User: How can a nanobody grip a site where greasy helix surface sits right beside charged side chains? The target is the C-terminal domain-containing transposase for an IS21-like insertion sequence element from Corynebacterium, possibly just one domain of it.

Target: MFGVRPAVRLPRNYYVTVDTNQYSVDPTFIDRLVTVRSTLDEIAVTGPHGEPAAVHPRHWGQHKVITDPAHTQTARAMRRDLATASERFQPDTAVDIADLSIYDHIA

Starting nanobody: QVQLVESGGGLVQAGGSLRLSCAASGFTSSILKIHWYRQAPGKEREWVAAILSRGPYIHYADSVKGRFTISRDNAKNTVYLQMNSLKPEDTAVYYCNVVSLLPGGDTSDYWGQGTQVTVSA

The two are predicted to dock like this:
């Protein structure tokens, strides 16, 4: 497959399929429209305003799962943040004043 | 109340530089990603740069790579866009966008009011 497909909503598992192969996408795009572009060398995924969502070397095998470790790390951080947010809805656990502290790790 | 306030826009000659700021306040949910977008008159809004709230990932549109730098100052809760080697084509209203993670696992966008950048030939 080559070219651009119509935009699709990124599923919760955060993969897109090209020629039976699955390619991971930045999980912050879950439930957002993404556009997949395919060339000989590359699978590129963009958000609705052209934001990069994934870039992979193109795989020509079949039924492969191609995962960028950065996407897995992002998904793990999102799951952790959801667990923390659930604690904040229960006031007895009183102490998530630190949402902005996540900026401390930006280079 | 969540607020995003952009500042630092203005009029500059081609080849010049500006630094935009986006000051964030009032967030109680987890911030995932901060974007800069721009919109020129009569055009659709286009993405410029992104910085993840966690980890080292910074991304730029091809049209600005090597000229623009996104950064953060955690002490001021502010994201910056340093714009160098400005061209008339960079003329636009620049918007800050924050993507936050809601308790249900969905994301929500927050937008600033925008700051005008005008680059004269």
């Amino acid at each position: 497959m080559f070219g651009v497909r119509p935009a699709v909503r990124l599923p919760r598992n955060y993969y897109v399929t090209v020629d039976t192969n699955q390619y991971s996408v930045d999980p912050t795009f879950i439930d957002r429209l993404v556009t997949v572009r395919s060339t000989l060398d590359e699978i590129a995924v963009t958000g609705p305003h052209g934001e990069p969502a994934a870039v992979h070397p193109r795989h020509w095998g079949q039924h492969k799962v191609i995962t960028d470790p950065a996407h897995t790390q992002t998904a793990r951080a999102m799951r952790r943040d959801l667990a923390t947010a659930s604690e904040r809805f229960q006031p007895d656990t009183a102490v998530d004043i630190a949402d902005l502290s996540i900026y401390d790790h930006i280079a | 109340q969540v607020q995003l306030v952009e500042s630092g826009g203005g009029l500059v000659q081609a080849g010049g530089s500006l630094r935009l700021s986006c000051a964030a306040s009032g967030f109680t949910s987890s911030i995932l990603k901060i974007h800069w977008y721009r919109q020129a008159p009569g055009k659709e809004r286009e993405w410029v740069a992104a910085i993840l709230s966690r980890g080292p990932y910074i991304h730029y549109a091809d049209s600005v790579k090597g000229r623009f730098t996104i950064s953060r100052d955690n002490a001021k809760n502010t994201v910056y866009l340093q714009m160098n080697s400005l061209k008339p084509e960079d003329t636009a209203v620049y918007y800050c966008n924050v993507v936050s993670l809601l308790p249900g696992g969905d994301t929500s966008d927050y937008w600033g009011q925008g700051t005008q950048v005008t680059v004269s030939a």

Advisor: It has to cover nonpolar surface without stranding charges away from water. All the structures and binding effects here are computed, so they may be mistaken. Numbering runs sequentially along each chain, rather than by an antibody scheme.

User: What does Thr28→His do in the binder's CDR1?

Advisor: It ranks about the same, so the starting design remains the running best. The pose shifts and a backbone hydrogen bond to target Arg88 disappears, suggesting that bond is dispensable.

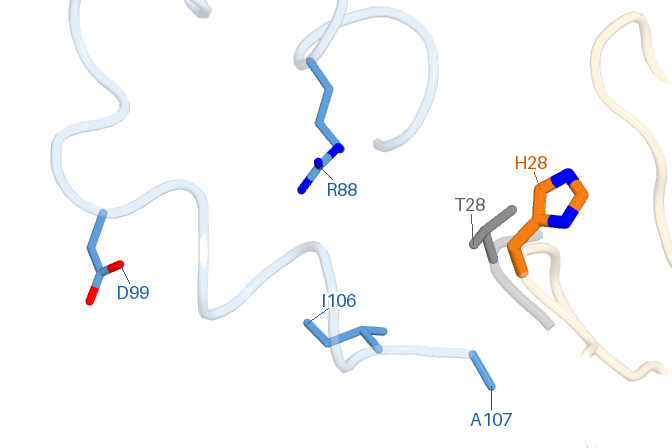
Thr28→His near target Arg88, with the old side chain gray, the new one orange and target residues blue. Throughout, dashed lines are the polar contacts of just the one model drawn; some don't hold up in repeat predictions, and the text doesn't count them.

User: What about Ser53→Arg in CDR2, with Ser100→Gly, Leu102→Gly and Ser108→Tyr in CDR3?

Advisor: Predicted affinity is essentially unchanged, and the set is not kept. Although the pose moves, positions 53 and 100 still lack steady contacts, while 102 and 108 still only graze target Leu82 and Arg32.

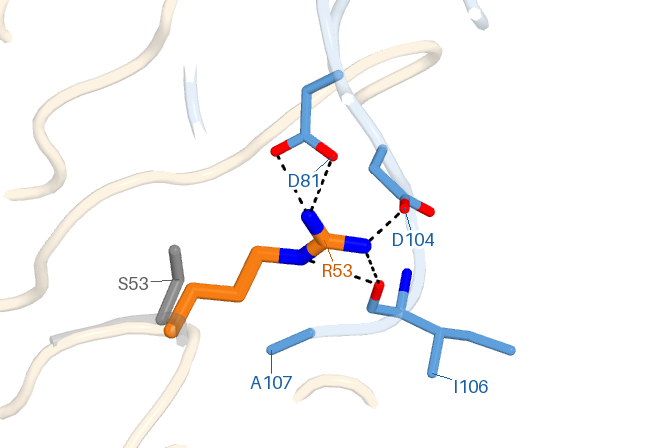
Ser53→Arg, with the old binder laid onto the new pose, near target Asp81 and Asp104.

User: And Gly55→Ile in CDR2?

Advisor: It ranks better and becomes the running best. Glycine makes no lasting contact, whereas isoleucine rests against the target's helical Ala70 and Gln73, plausibly burying more nonpolar surface. The pose also adjusts, bringing binder Arg54 against target Ala77 and giving binder Thr107 a backbone hydrogen bond to target Arg32.

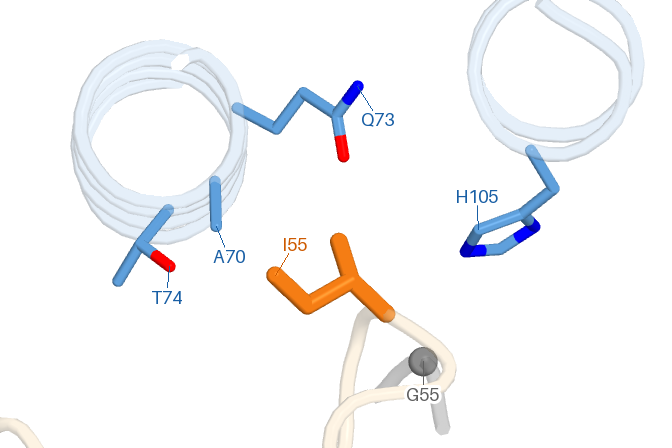
Gly55→Ile with target Ala70, Gln73 and Thr74.

User: How does Asp109→Tyr fare in CDR3?

Advisor: It ranks far worse and is dropped. Aspartate forms a salt bridge with target Arg32, which a bulky, neutral ring cannot replace. The variant has no reliable pose, so that explanation is an inference.

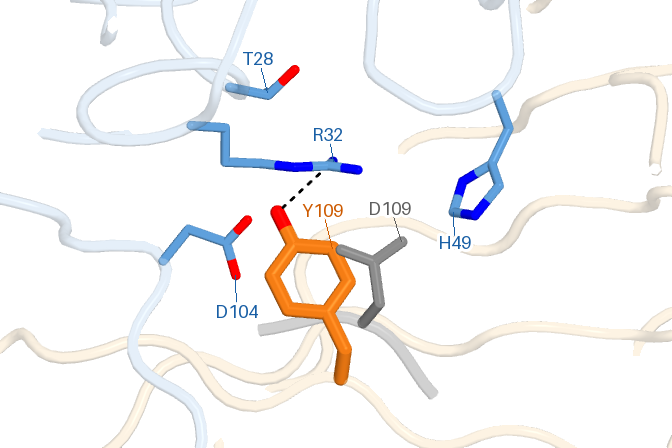
Asp109→Tyr with target Arg32 and His49.

User: And Asp109→Glu?

Advisor: Predicted affinity increases, making this the running best. Glutamate keeps the bridge to target Arg32, lies against it and His49, and hydrogen-bonds to His49. The extra reach apparently outweighs approaching the target's negative Glu51 and losing binder Thr107's backbone bond as the pose shifts.

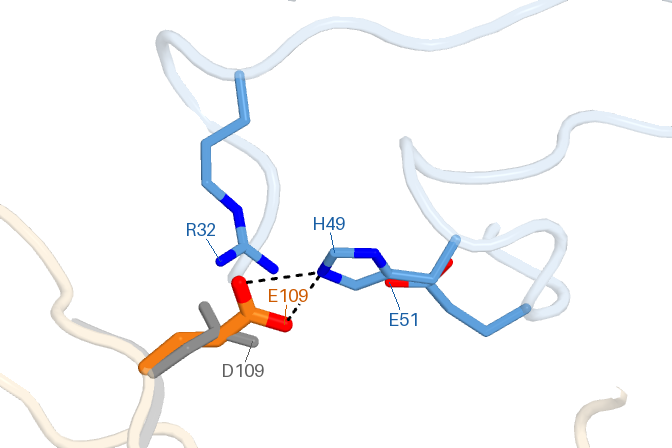
Asp109→Glu with target Arg32, His49 and Glu51.

User: What happens with Ser30→His and Lys33→Ala in CDR1, plus Ile55→Lys and Glu109→Ile?

Advisor: The calculation strongly disfavors the set, which is discarded. The original side chains all touch the target: Ser30 bonds to Asp81, Lys33 to Asp26 and Thr28, and Glu109 to Arg32 and His49, while Ile55 covers Ala70 and Gln73. No dependable pose emerges, and no single mutation can be blamed.

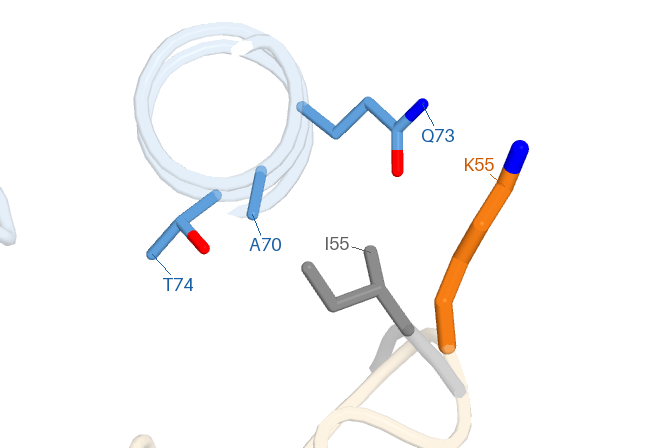
Ile55→Lys, with the variant laid onto the earlier pose, near target Ala70 and Gln73.

User: Take Ser29→Phe in CDR1, Arg54→Lys in CDR2, and Asp106→Asn and Thr107→Ile in CDR3.

Advisor: This is expected to be a stronger binder, and all four are carried forward. Phe29 covers target Asp81, Leu82 and Ala85, where serine has no steady contact. Ile107 settles against target Thr28 and Met78, where threonine only brushes Thr28 and Arg32. Lys54 preserves the contact with target Ala77 and the bridge to Asp81. Asn106 gives up both a bridge to target Arg12 and a repulsion from Asp31. Added nonpolar packing is a plausible cause, though this trial isolates nothing.

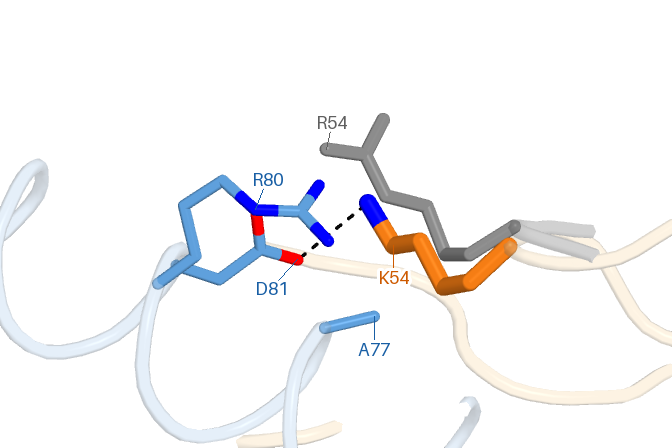
Arg54→Lys with target Ala77, Arg80 and Asp81.

User: What about Lys33→Ala alone?

Advisor: The calculation favors it, and it joins the running best. Yet alanine loses the salt bridge to target Asp26 and the hydrogen bond to Thr28. The pose shifts and binder Glu109 no longer crowds target Glu51. That relief, or avoiding the cost of stripping water from lysine, might explain the gain.

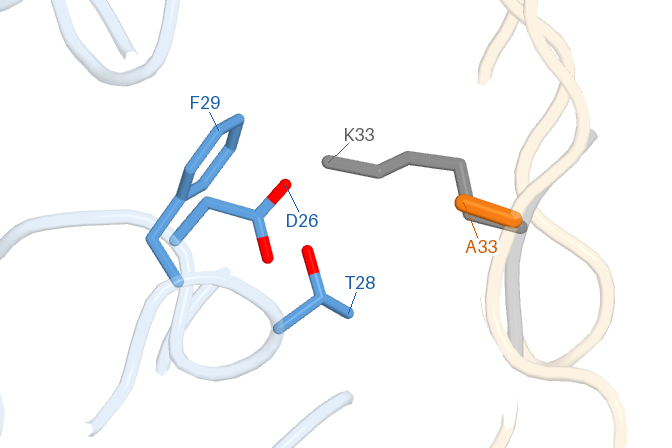
Lys33→Ala with target Asp26 and Thr28.

User: How does Phe29→Arg do?

Advisor: Predicted affinity decreases, so phenylalanine stays. Arginine gains a bridge to target Asp81 but abandons the ring's packing and approaches the positive Arg88. Binder Tyr37 also loses its packing against target Glu51. One ion pair seems a poor trade for the covered helix.

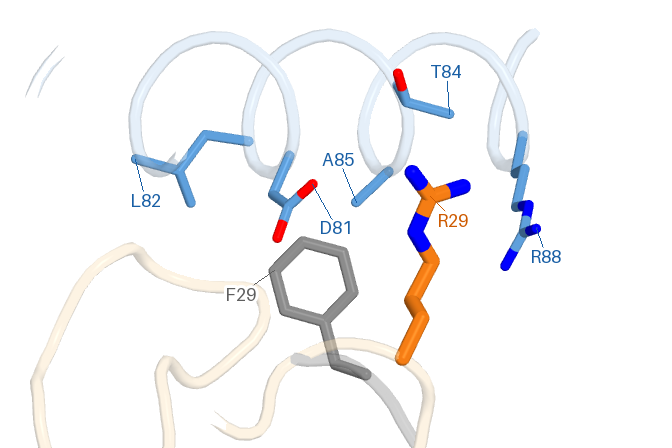
Phe29→Arg with target Asp81, Leu82, Ala85 and Arg88.

User: And Leu52→Asn and Lys54→Asn in CDR2, with Leu101→Gln and Asn106→Val in CDR3?

Advisor: The variant ranks far worse and is set aside. Position 54's bridge to target Asp81 becomes a neutral hydrogen bond. Gln101 bonds to the target's Met78 backbone but puts a polar amide on Met78 and Leu82, where leucine sat. Positions 52 and 106 have little contact either way. Binder Ile55 gains target Thr74, but Phe29 loses its packing, so several losses may add up.

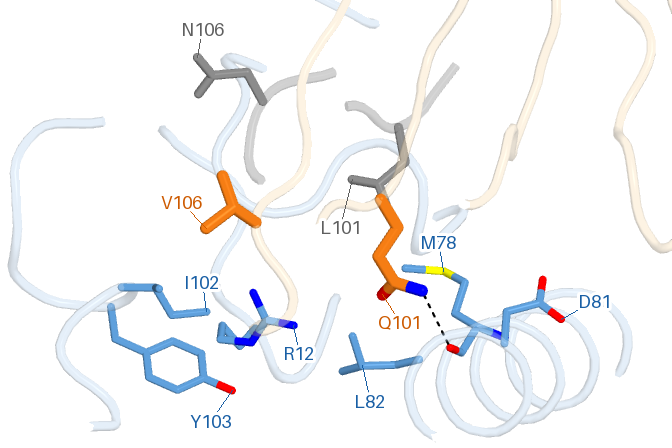
Leu101→Gln and Asn106→Val with target Arg12, Met78 and Leu82.

User: What comes of Phe29→Leu with Leu101→Tyr, Gly105→Ser and Ile107→Gly in CDR3?

Advisor: Predicted affinity decreases sharply, and none is retained. The set alters three side chains covering the target's Met78 and Leu82 patch, plus a glycine whose backbone bonds to target Tyr103. With no trustworthy pose, their separate effects are unknown.

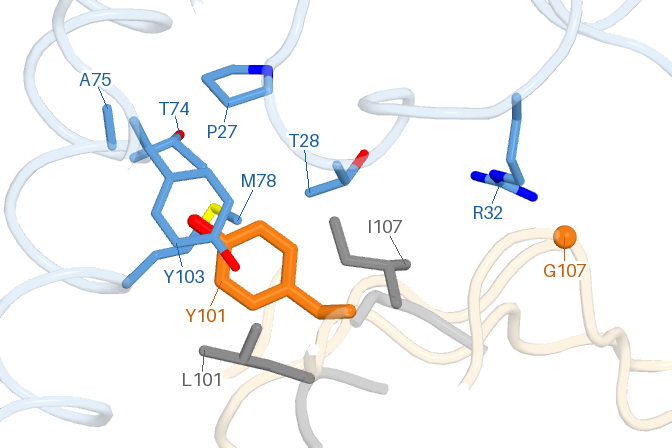
Leu101→Tyr and Ile107→Gly, with the variant laid onto the earlier pose, near target Thr28 and Met78.

User: And Phe29→Trp?

Advisor: It ranks worse, leaving the running best unchanged. Tryptophan makes no steady contact, perhaps because its larger ring cannot settle over target Asp81, Leu82 and Ala85. Binder Tyr37 again loses its packing on target Glu51.

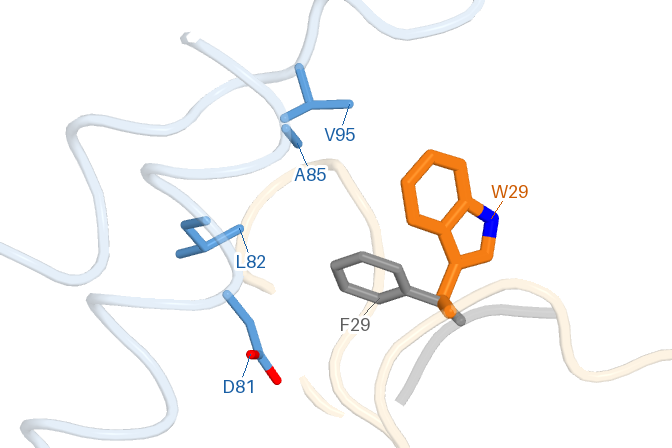
Phe29→Trp with target Asp81, Leu82 and Ala85.

User: How about Phe29→Gln with Pro103→Leu, Asn106→Glu and Ile107→Val in CDR3?

Advisor: A weaker binder is expected, so these are dropped. Leu103 reaches target Ala85 and Phe89, where proline only skims Leu82. However, Gln29 leaves the helix, the shorter Val107 keeps target Thr28 but loses Met78, and Glu106 merely grazes Arg12 and Asp31. The new packing apparently cannot offset the losses.

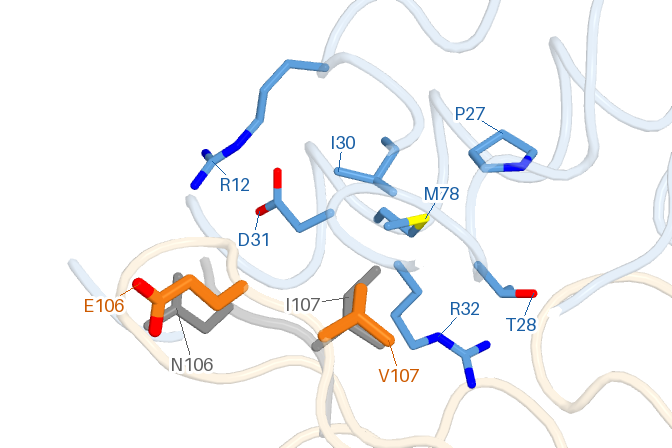
Ile107→Val and Asn106→Glu with target Arg12, Thr28, Asp31 and Met78.

User: What does Leu52→Ala do?

Advisor: The ranking hardly moves, and leucine stays. It only brushes target Asp26 and Thr74, so trimming it probably removes little. Binder Glu109's packing moves from target His49 to Arg32.

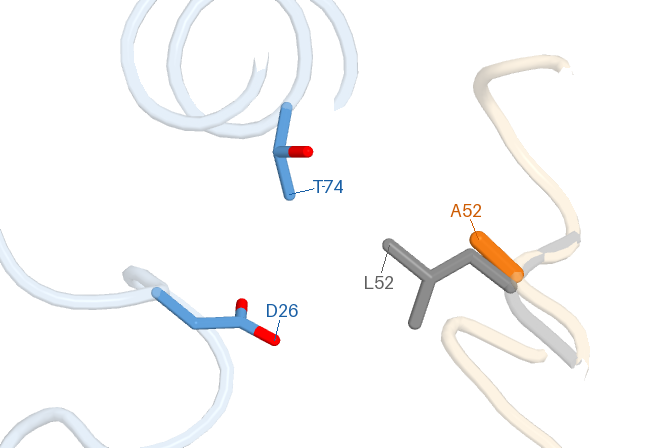
Leu52→Ala with target Asp26 and Thr74.

User: And Phe29→Tyr?

Advisor: It is disfavored by the calculation and not kept. The pose shifts and tyrosine has no lasting contact with the target helix. Its hydroxyl may add unwelcome length or polarity.

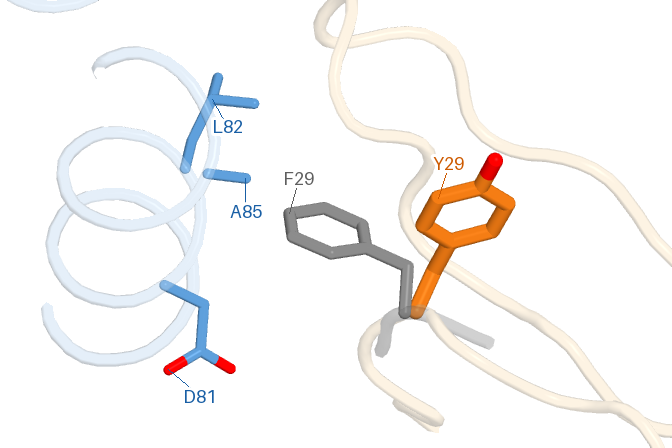
Phe29→Tyr with target Asp81, Leu82 and Ala85.

User: What about Ile55→Leu with Val99→Ile, Gly105→Leu and Ile107→Val in CDR3?

Advisor: The combination ranks worse and is discarded. In a shifted pose, Leu105 covers target Ile30, Met78 and Leu82 but loses the backbone bond to Tyr103. Val107 moves from target Thr28 and Met78 to Arg32, Ile99 loosens its hold on Arg32, and Leu55 trades Ala70 for Thr74. New hydrogen bonds form elsewhere, but binder Phe29 and Lys54 lose packing. Shape seems to matter beyond greasiness.

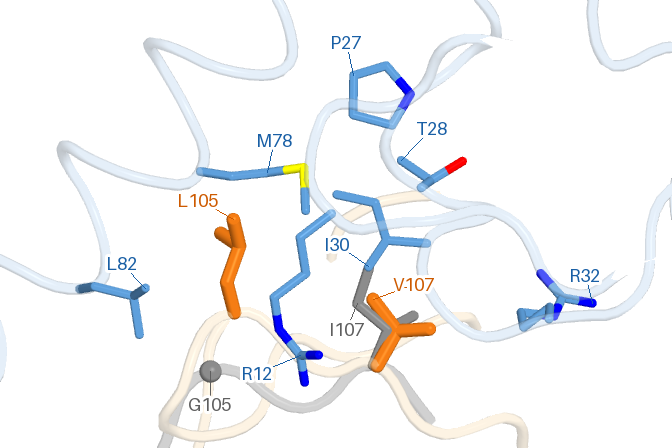
Ile107→Val and Gly105→Leu with target Thr28, Ile30, Arg32, Met78 and Leu82.

User: How does Leu32→Lys fare in CDR1?

Advisor: It is expected to be a much weaker binder and is rejected. Leucine nestles against target Thr28 and Met78, where burying a charge would probably be costly. No reliable pose is available to check this.

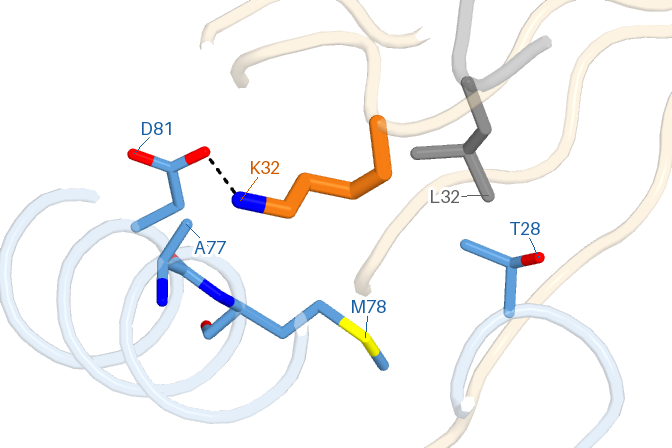
Leu32→Lys with target Thr28, Met78 and Asp81.

User: And Ile107→Asp?

Advisor: It ranks far worse, so isoleucine stays. Isoleucine covers the same target Thr28 and Met78, and the variant has no convincing pose. That patch appears to resist either charge.

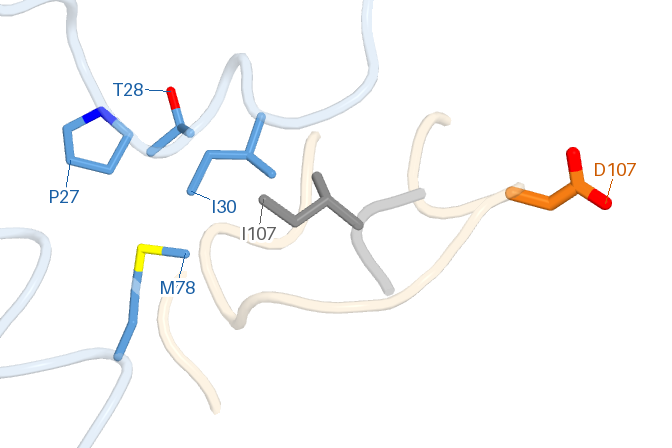
Ile107→Asp, with the variant laid onto the earlier pose, near target Thr28 and Met78.

User: Which design is best overall?

Advisor: The one carrying Ser29→Phe, Lys33→Ala, Arg54→Lys, Gly55→Ile, Asp106→Asn, Thr107→Ile and Asp109→Glu. It ranks far better than the start, with a confidently predicted interface.

Its sequence: QVQLVESGGGLVQAGGSLRLSCAASGFTFSILAIHWYRQAPGKEREWVAAILSKIPYIHYADSVKGRFTISRDNAKNTVYLQMNSLKPEDTAVYYCNVVSLLPGGNISEYWGQGTQVTVSA

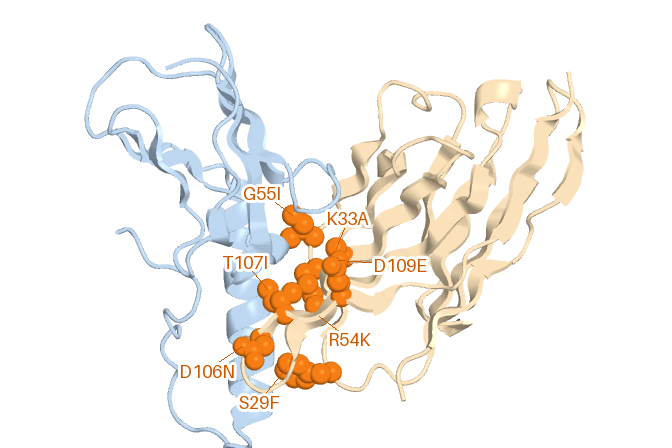
The whole final complex, target pale blue and binder pale orange, with side chains that differ from the start as orange spheres.

User: What does this target want from a binder?

Advisor: The predictions favor a nonpolar center, with binder Leu32, Leu101 and Ile107 covering target Thr28, Met78 and Leu82. Along the helix, they favor isoleucine at binder position 55 and phenylalanine at 29, which outranks arginine, tryptophan and tyrosine.

Around that center, they favor binder Glu109 pairing with target Arg32 and His49, and alanine over lysine at 33. The best design also keeps binder Ser30 and Lys54 on target Asp81, with framework Tyr37, Arg45, Trp47 and Trp111 around target His49 to Pro52, though no trial tests these alone.

The predictions argue against charge at binder positions 32 and 107, against losing the acid at 109, and against sacrificing well-fitted packing just to add a salt bridge.